Student: The target is a Eubacteriales protein containing a transcriptional coactivator p15 (PC4) C-terminal domain, and the binder is a nanobody.

Target sequence, possibly a single domain: MADIKFLITQELGVLGEGSKGWQKEINLISWNDRKAKLDIRDWGPEHERMGKGVTLSKAEAKELKHLLQDLDLDAMDIG

Starting nanobody: QVQLQESGGGLVQAGGSLRVSCAASGRTDDTAIYAWFRQAPGKEREFLAAMIFDEFTNYGDSVRGRFTISRDYAKNSVDLQLDGLRPEDTAVYYCAADPYVPTSGVSDDFAYWGQGTQVTVSS

Modelled complex:
């Protein structure tokens, strides 16, 4: 049986906490021994389980940073 | 809540092929893993294949190279193509799904299960 191989190469931060010890995290993750990418997803306690998330290339992460820097989140109608 | 319904089982001769399908309905947008298992009478449930994040595929050793898992977005189904069938592949084939994936190994601790579809391979 072939398993997904992942390695959190750098823990970058916690974006939010959920219930039962789950957290939404941003990390650098290497999938299947490939170069690490920025990754945002929910993680269970001790990283024993993970939810569906998004993975960003370096180029995508740079564009996201640029777009977010132009937002006034406090003025926006978001929850 | 996710509902899973398997279809496509039946009787096939050894060496033949069959395609089983797992139709998913309900809140499927956050499902992280779909998996296929089988269970023959008197045996433990056996892992066959998984599709994780609609992208990564894993296979059990006994079926690697013979079975292929795929995603059909139009039908919202996860299919398992069974090739080179042998009498020992005779079993009830089950689909399972979970919003979360264990980070080590494969577990049969899934949140949602289908009712199963019978595959019978005659010699």
């Amino acid at each position: 049986m072939a398993d997904i191989k992942f390695l959190i190469t750098q823990e970058l931060g916690v974006l939010g906490e959920g219930s039962k010890g789950w957290q939404k995290e941003i990390n650098l993750i290497s999938w299947n021994d490939r170069k690490a990418k920025l990754d945002i997803r929910d993680w269970g306690p001790e990283h024993e389980r993970m939810g569906k998330g998004v993975t960003l290339s370096k180029a995508e992460a740079k564009e996201l940073k640029h777009l977010l820097q132009d937002l006034d989140l406090d003025a926006m109608d978001i929850g | 809540q996710v509902q899973l319904q398997e279809s496509g089982g039946g009787l096939v001769q050894a060496g033949g092929s069959l395609r089983v399908s797992c139709a998913a309905s309900g809140r499927t947008d956050d499902t992280a893993i779909y998996a296929w298992f089988r269970q023959a009478p008197g045996k433990e449930r056996e892992f066959l294949a998984a599709m994780i994040f609609d992208e990564f595929t894993n296979y059990g050793d006994s079926v690697r190279g013979r079975f292929t898992i795929s995603r059909d977005y139009a039908k919202n189904s996860v299919d398992l193509q069974l090739d080179g069938l042998r009498p020992e592949d005779t079993a009830v084939y089950y689909c399972a799904a979970d919003p979360y994936v264990p980070t080590s190994g494969v577990s049969d601790d899934f949140a949602y299960w289908g009712q199963g579809t019978q595959v019978t391979v005659s010699s």

Numbering each chain sequentially, how do they sit together?

Tutor: All the structures and outcomes here come from computation, not experiment. The nanobody mainly uses CDR2 and CDR3. In CDR2, F53 lies against the target's W31, R41 and M50 to K52, while D54 pairs with K52. In CDR3, Y100 meets the target's W22, and V101 and T103 hydrogen-bond to the backbone of its loop spanning H47 to K52. Other nanobody residues reach the target's N-terminus.

Student: Take each mutant against the working design, the best so far. What happens with Y59W in CDR2 and V101G in CDR3?

Tutor: Predicted affinity falls sharply. Y59 has no lasting target contact, while V101 makes a backbone hydrogen bond with the target's M50. The mutant has no reliable modelled placement. Glycine could keep that bond but may loosen the loop, though the two edits cannot be separated.

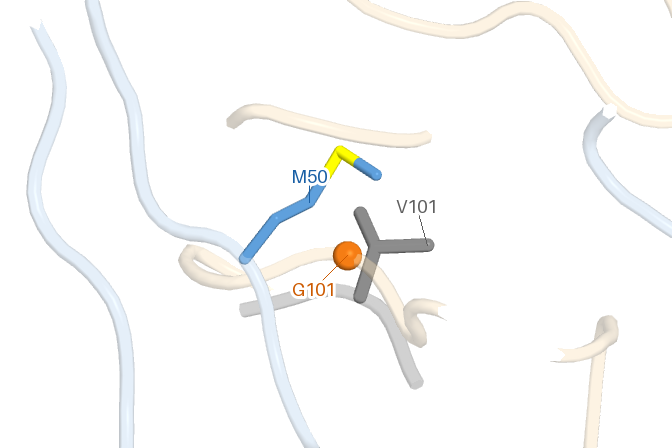
V101G near the target's M50, with the old side chain gray, the new one orange and target residues blue. These views use one predicted model apiece and draw its polar contacts as dashes; only those that persist from model to model count as bonds in the text.

Student: And G105M, in CDR3?

Tutor: It is strongly disfavored by the calculation. G105 only grazes the target's M1 and D3, and with methionine the binding mode becomes uncertain. Perhaps there is no room for a side chain, or the loop needs glycine's backbone freedom.

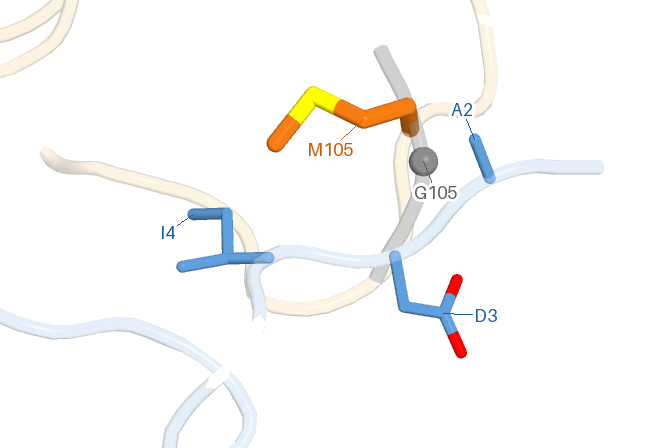
G105M with the target's A2, D3 and I4.

Student: What about T103I, in the same loop?

Tutor: That is predicted to be very harmful. T103 nestles against the target's F6, E48, R49 and M50 and hydrogen-bonds to the backbone of H47 and E48. Isoleucine keeps the branched shape but lacks the hydroxyl, which probably explains why no dependable complex emerges.

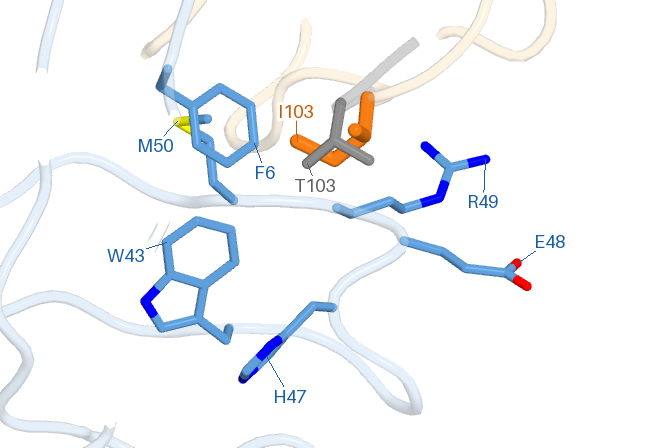
T103I among the target's F6, W43 and H47 to M50.

Student: How does D54R in CDR2 fare?

Tutor: Predicted affinity falls. D54 forms a salt bridge with the target's K52, and arginine would replace that attraction with repulsion. This is an inference, since the mutant cannot be placed with confidence.

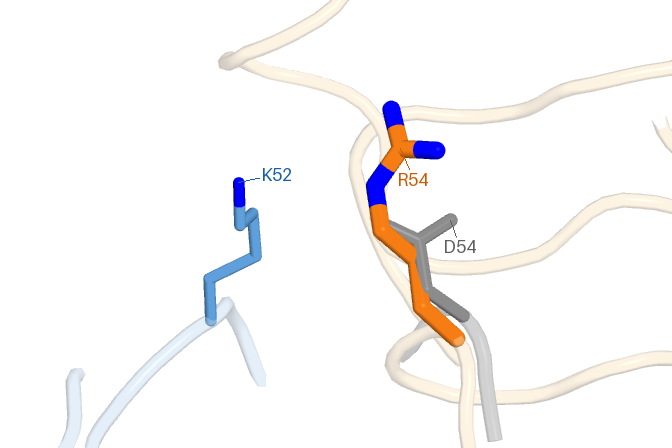
D54R beside the target's K52.

Student: Suppose we combine T31L in CDR1 with Y59Q.

Tutor: The pair is predicted to be harmless, with no real gain. Threonine and leucine alike just brush the target's K52, and neither residue at 59 holds a steady contact. The nanobody's F53 picks up the target's I4, but both edits seem too peripheral to matter much. They are not kept.

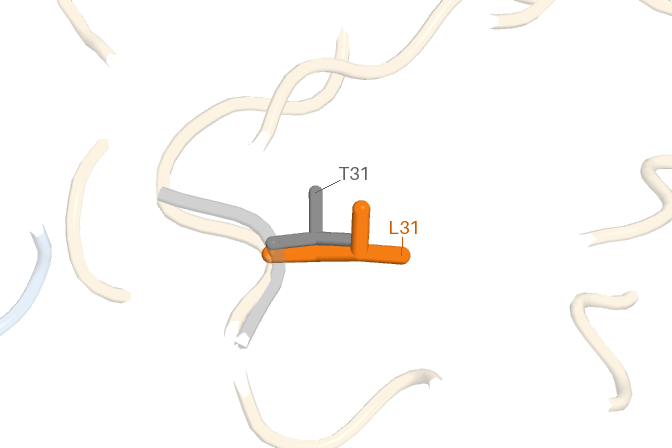
T31L, with no target residue close enough to be drawn.

Student: What does T103M do?

Tutor: The calculation strongly disfavors it. Methionine is longer and more flexible than threonine, and the fit against the target's F6 and H47 to M50 is no longer reliably modelled. Like isoleucine, it is bigger and has no hydroxyl, so this site appears to want a small hydrogen-bonding side chain.

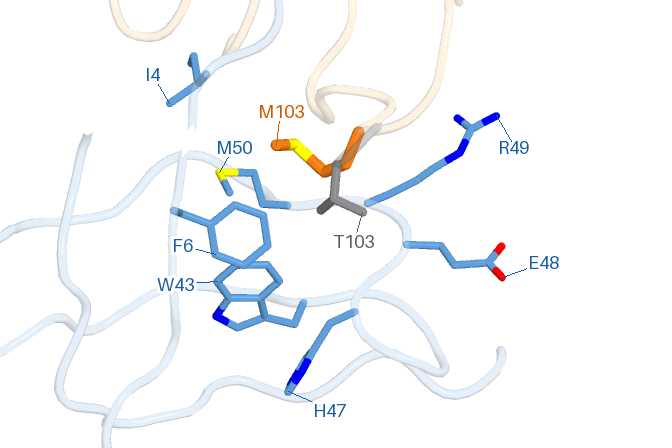
T103M with the target's I4, F6, W43 and H47 to M50.

Student: And D30G in CDR1 with F56M in CDR2?

Tutor: Predicted affinity is about unchanged. Position 30 skims the target's K52 either way. F56 rests on the target's W31, and methionine keeps that contact while reaching I4 too. A nonpolar side chain apparently serves here without being aromatic. The working design stays as it is.

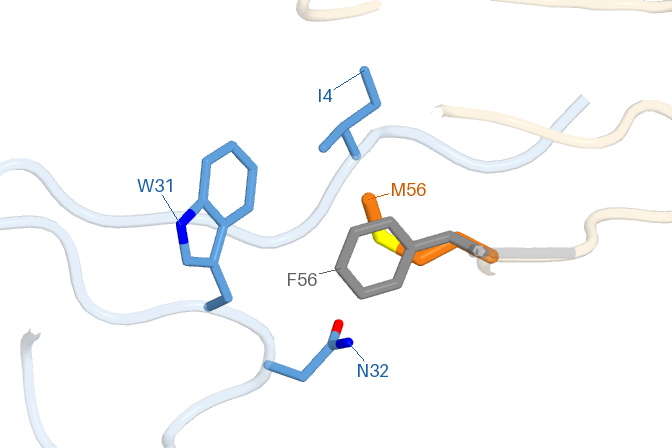
F56M near the target's I4, W31 and N32.

Student: What about Y100L, in CDR3?

Tutor: It is predicted to be harmful. Y100 lies against the target's W22, M50 and G51, whereas the leucine mutant finds no convincing position. Leucine is hydrophobic, but it probably cannot cover that surface as a broad, flat ring does.

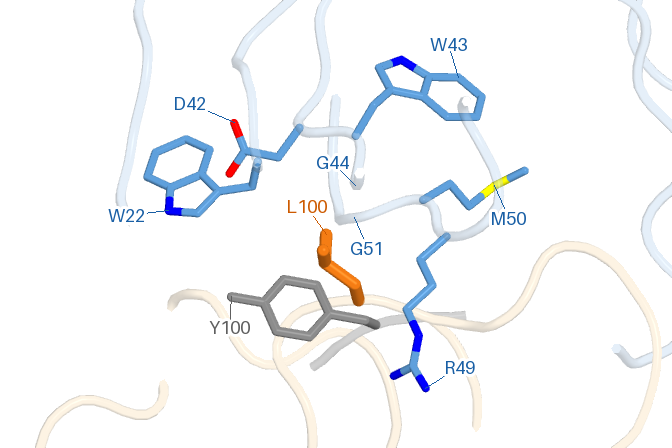
Y100L with the target's W22, D42 to G44 and R49 to G51.

Student: How does Y59W do alongside V106N in CDR3?

Tutor: The combination is disfavored by the calculation, and its docking is uncertain. Y59 has no steady partner, but V106 touches the target's M1, a nonpolar contact that asparagine may suit less well. Y59W has now featured in two poorer mutants, never alone, so it could also contribute.

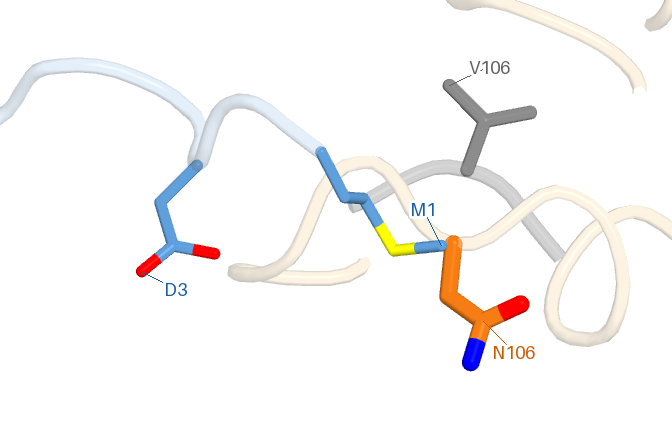
V106N beside the target's M1 and D3.

Student: What if D54Y and F56Q go in together?

Tutor: Predicted affinity drops steeply, leaving no trustworthy arrangement. Tyrosine cannot make the salt bridge to the target's K52, and glutamine puts a polar group where phenylalanine covers W31. Either or both could be responsible.

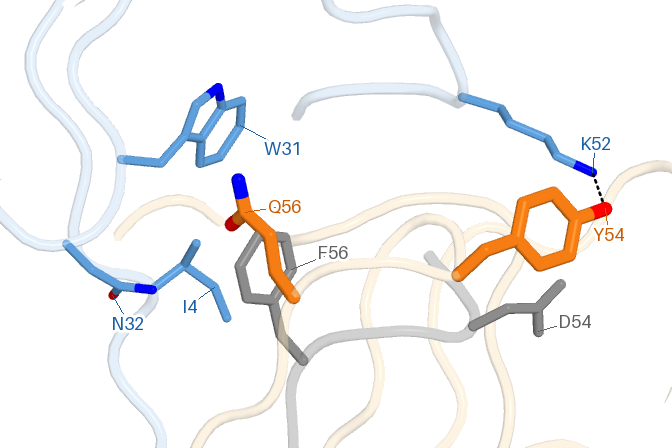
D54Y and F56Q with the target's I4, W31, N32 and K52.

Student: And F56D on its own?

Tutor: It is predicted to be severely harmful. A short, charged side chain replaces the ring on the target's W31, and the model cannot settle on a complex. Together with the methionine and glutamine mutants, this suggests that position 56 needs nonpolar bulk.

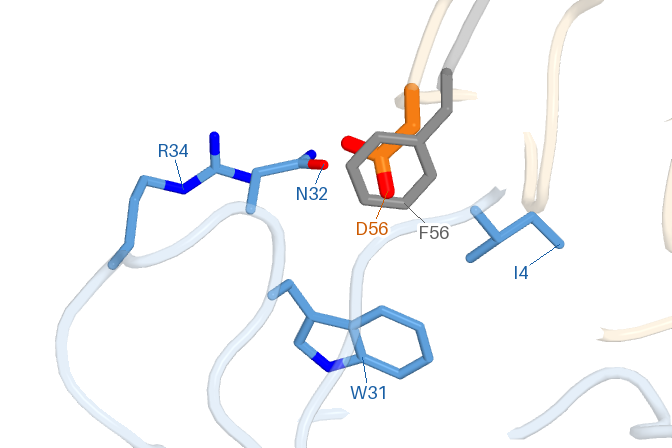
F56D near the target's I4, W31, N32 and R34.

Student: What happens with F53Y, in CDR2?

Tutor: There is a large fall in predicted affinity. F53 sits among the target's W31, R41, M50, G51 and K52. Tyrosine adds only a hydroxyl, yet the placement becomes unreliable. The site may be too snug for it, or offer it no hydrogen-bond partner.

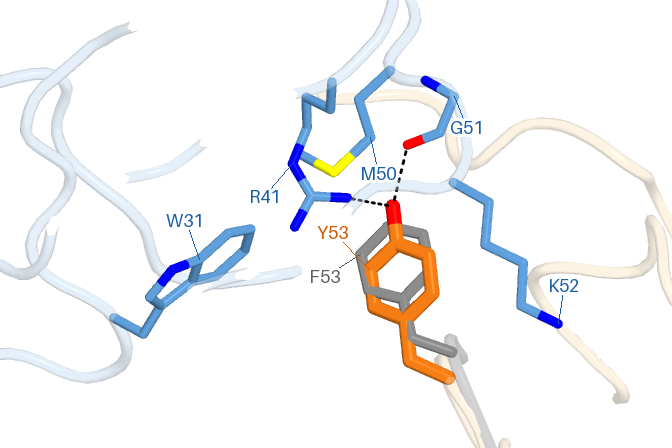
F53Y among the target's W31, R41 and M50 to K52.

Student: And F53V with G105N?

Tutor: These are heavily disfavored by the calculation, with no clear binding mode. Valine would leave much of the site by the target's W31 and M50 empty. Asparagine adds a side chain near its M1 and D3, where methionine is already disfavored. Neither edit can be singled out.

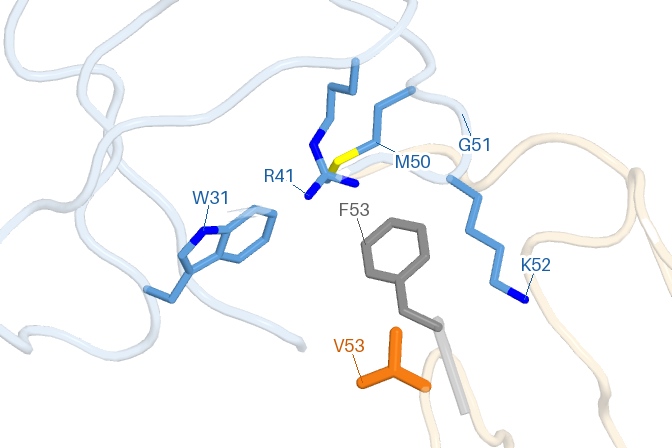
F53V, laid onto the earlier design's pose, with the target's W31, R41 and M50 to K52.

Student: What about Y59E with P99Q in CDR3?

Tutor: The calculation is essentially indifferent. Position 59 still has no lasting contact, and glutamine at 99, like proline, only skirts the target's M50 to K52. The nanobody's T103 loses its contact with R49 at no evident cost. Neither edit is carried forward.

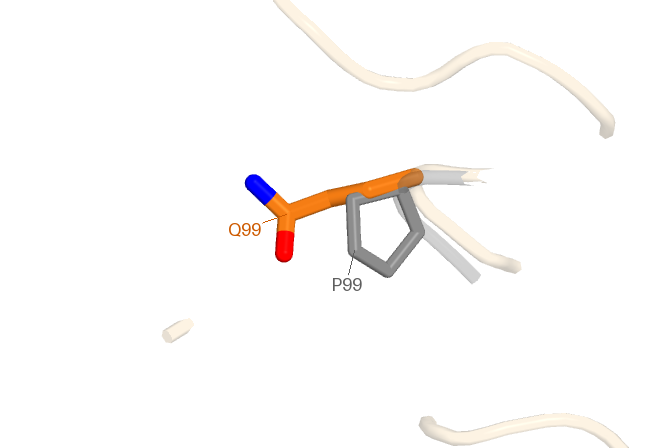
P99Q, with no target residue near enough to be shown.

Student: How about N58K in CDR2 with P102R in CDR3?

Tutor: Predicted affinity rises, and both edits enter the working design. N58 touches the target's A2 and hydrogen-bonds to its backbone, while lysine instead forms a salt bridge with D3. P102 hardly reaches the target's E48 and R49, while arginine pairs with E48 and lies along R49, despite their like charges.

Elsewhere, the nanobody's F53 gains contact with I4 and Y59 with M1, while F47 leaves M1 and T103 leaves R49. Matching the target's acidic residues plausibly explains the gain, but the credit belongs to the pair.

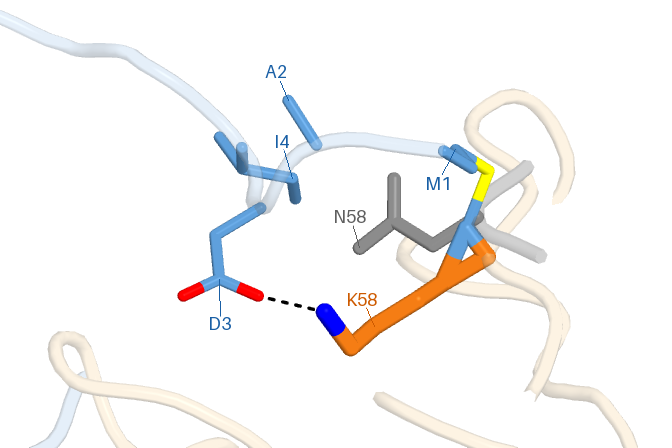
N58K with the target's M1 to I4.

Student: On that background, what does V101Y do?

Tutor: It is predicted to be helpful and joins the working design. Tyrosine keeps valine's backbone hydrogen bond with the target's M50 and adds side-chain packing against I4 and M50. The ring probably covers nonpolar surface that valine cannot reach. The nanobody's V106 also gains a backbone hydrogen bond to D3, while Y59 loses M1 and T103 loses M50.

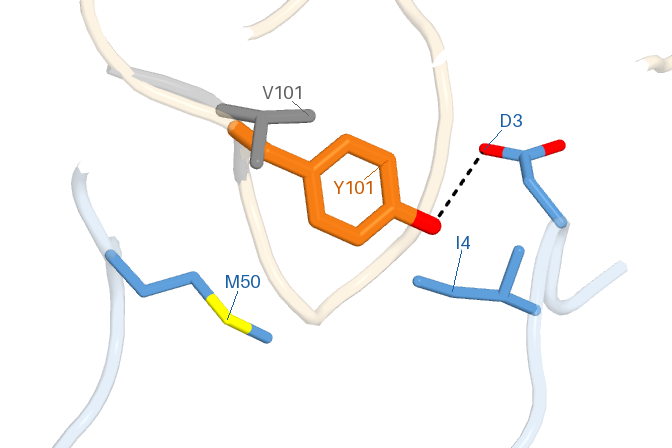
V101Y with the target's D3, I4 and M50.

Student: And F53W?

Tutor: The calculation disfavors it by a wide margin. F53 now fits among the target's I4, W31, M50 and K52, and the tryptophan mutant has no credible placement. With tyrosine and the valine-containing mutant also faring badly, the site seems closely matched to phenylalanine.

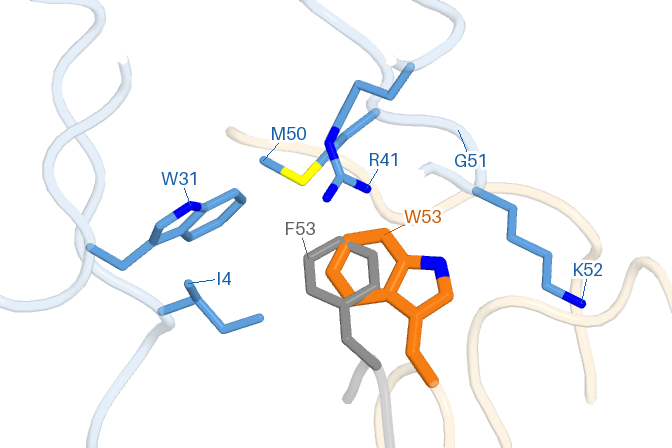
F53W among the target's I4, W31, R41 and M50 to K52.

Student: Which design comes out best overall?

Tutor: The one carrying N58K, V101Y and P102R. Its predicted affinity is far above that of the starting design, although its modelled interface is only moderately confident.

Final nanobody: QVQLQESGGGLVQAGGSLRVSCAASGRTDDTAIYAWFRQAPGKEREFLAAMIFDEFTKYGDSVRGRFTISRDYAKNSVDLQLDGLRPEDTAVYYCAADPYYRTSGVSDDFAYWGQGTQVTVSS

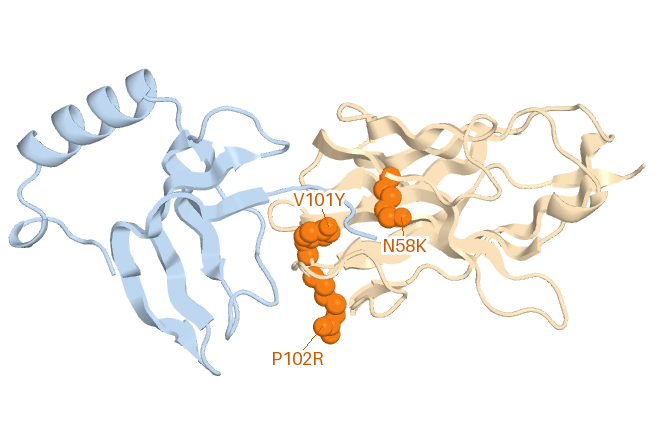
The whole final complex, with the target pale blue, the nanobody pale orange and side chains that differ from the start as orange spheres.

Student: So what does this target want from a binder?

Tutor: The predictions favor nonpolar packing around the target's I4, W22, W31 and M50. On the nanobody, that means phenylalanine at 53, phenylalanine or methionine at 56, and tyrosines at 100 and 101. They also favor hydrogen bonds to the target's H47 to M50 backbone, made by threonine at 103 and the main chain at 101.

Around that core, they favor aspartate at 54 facing the target's K52, and lysine at 58 facing D3, introduced together with arginine at 102. That arginine's role is less certain, because in the final model it stays against R49 without the salt bridge to E48.

The predictions argue against resizing 53, putting a positive charge at 54 or a polar group at 56, swapping the ring at 100 for leucine, using larger nonpolar residues at 103, and replacing glycine at 105. Nanobody positions 30, 31, 59 and 99 accept some changes, but show no predicted gain from them.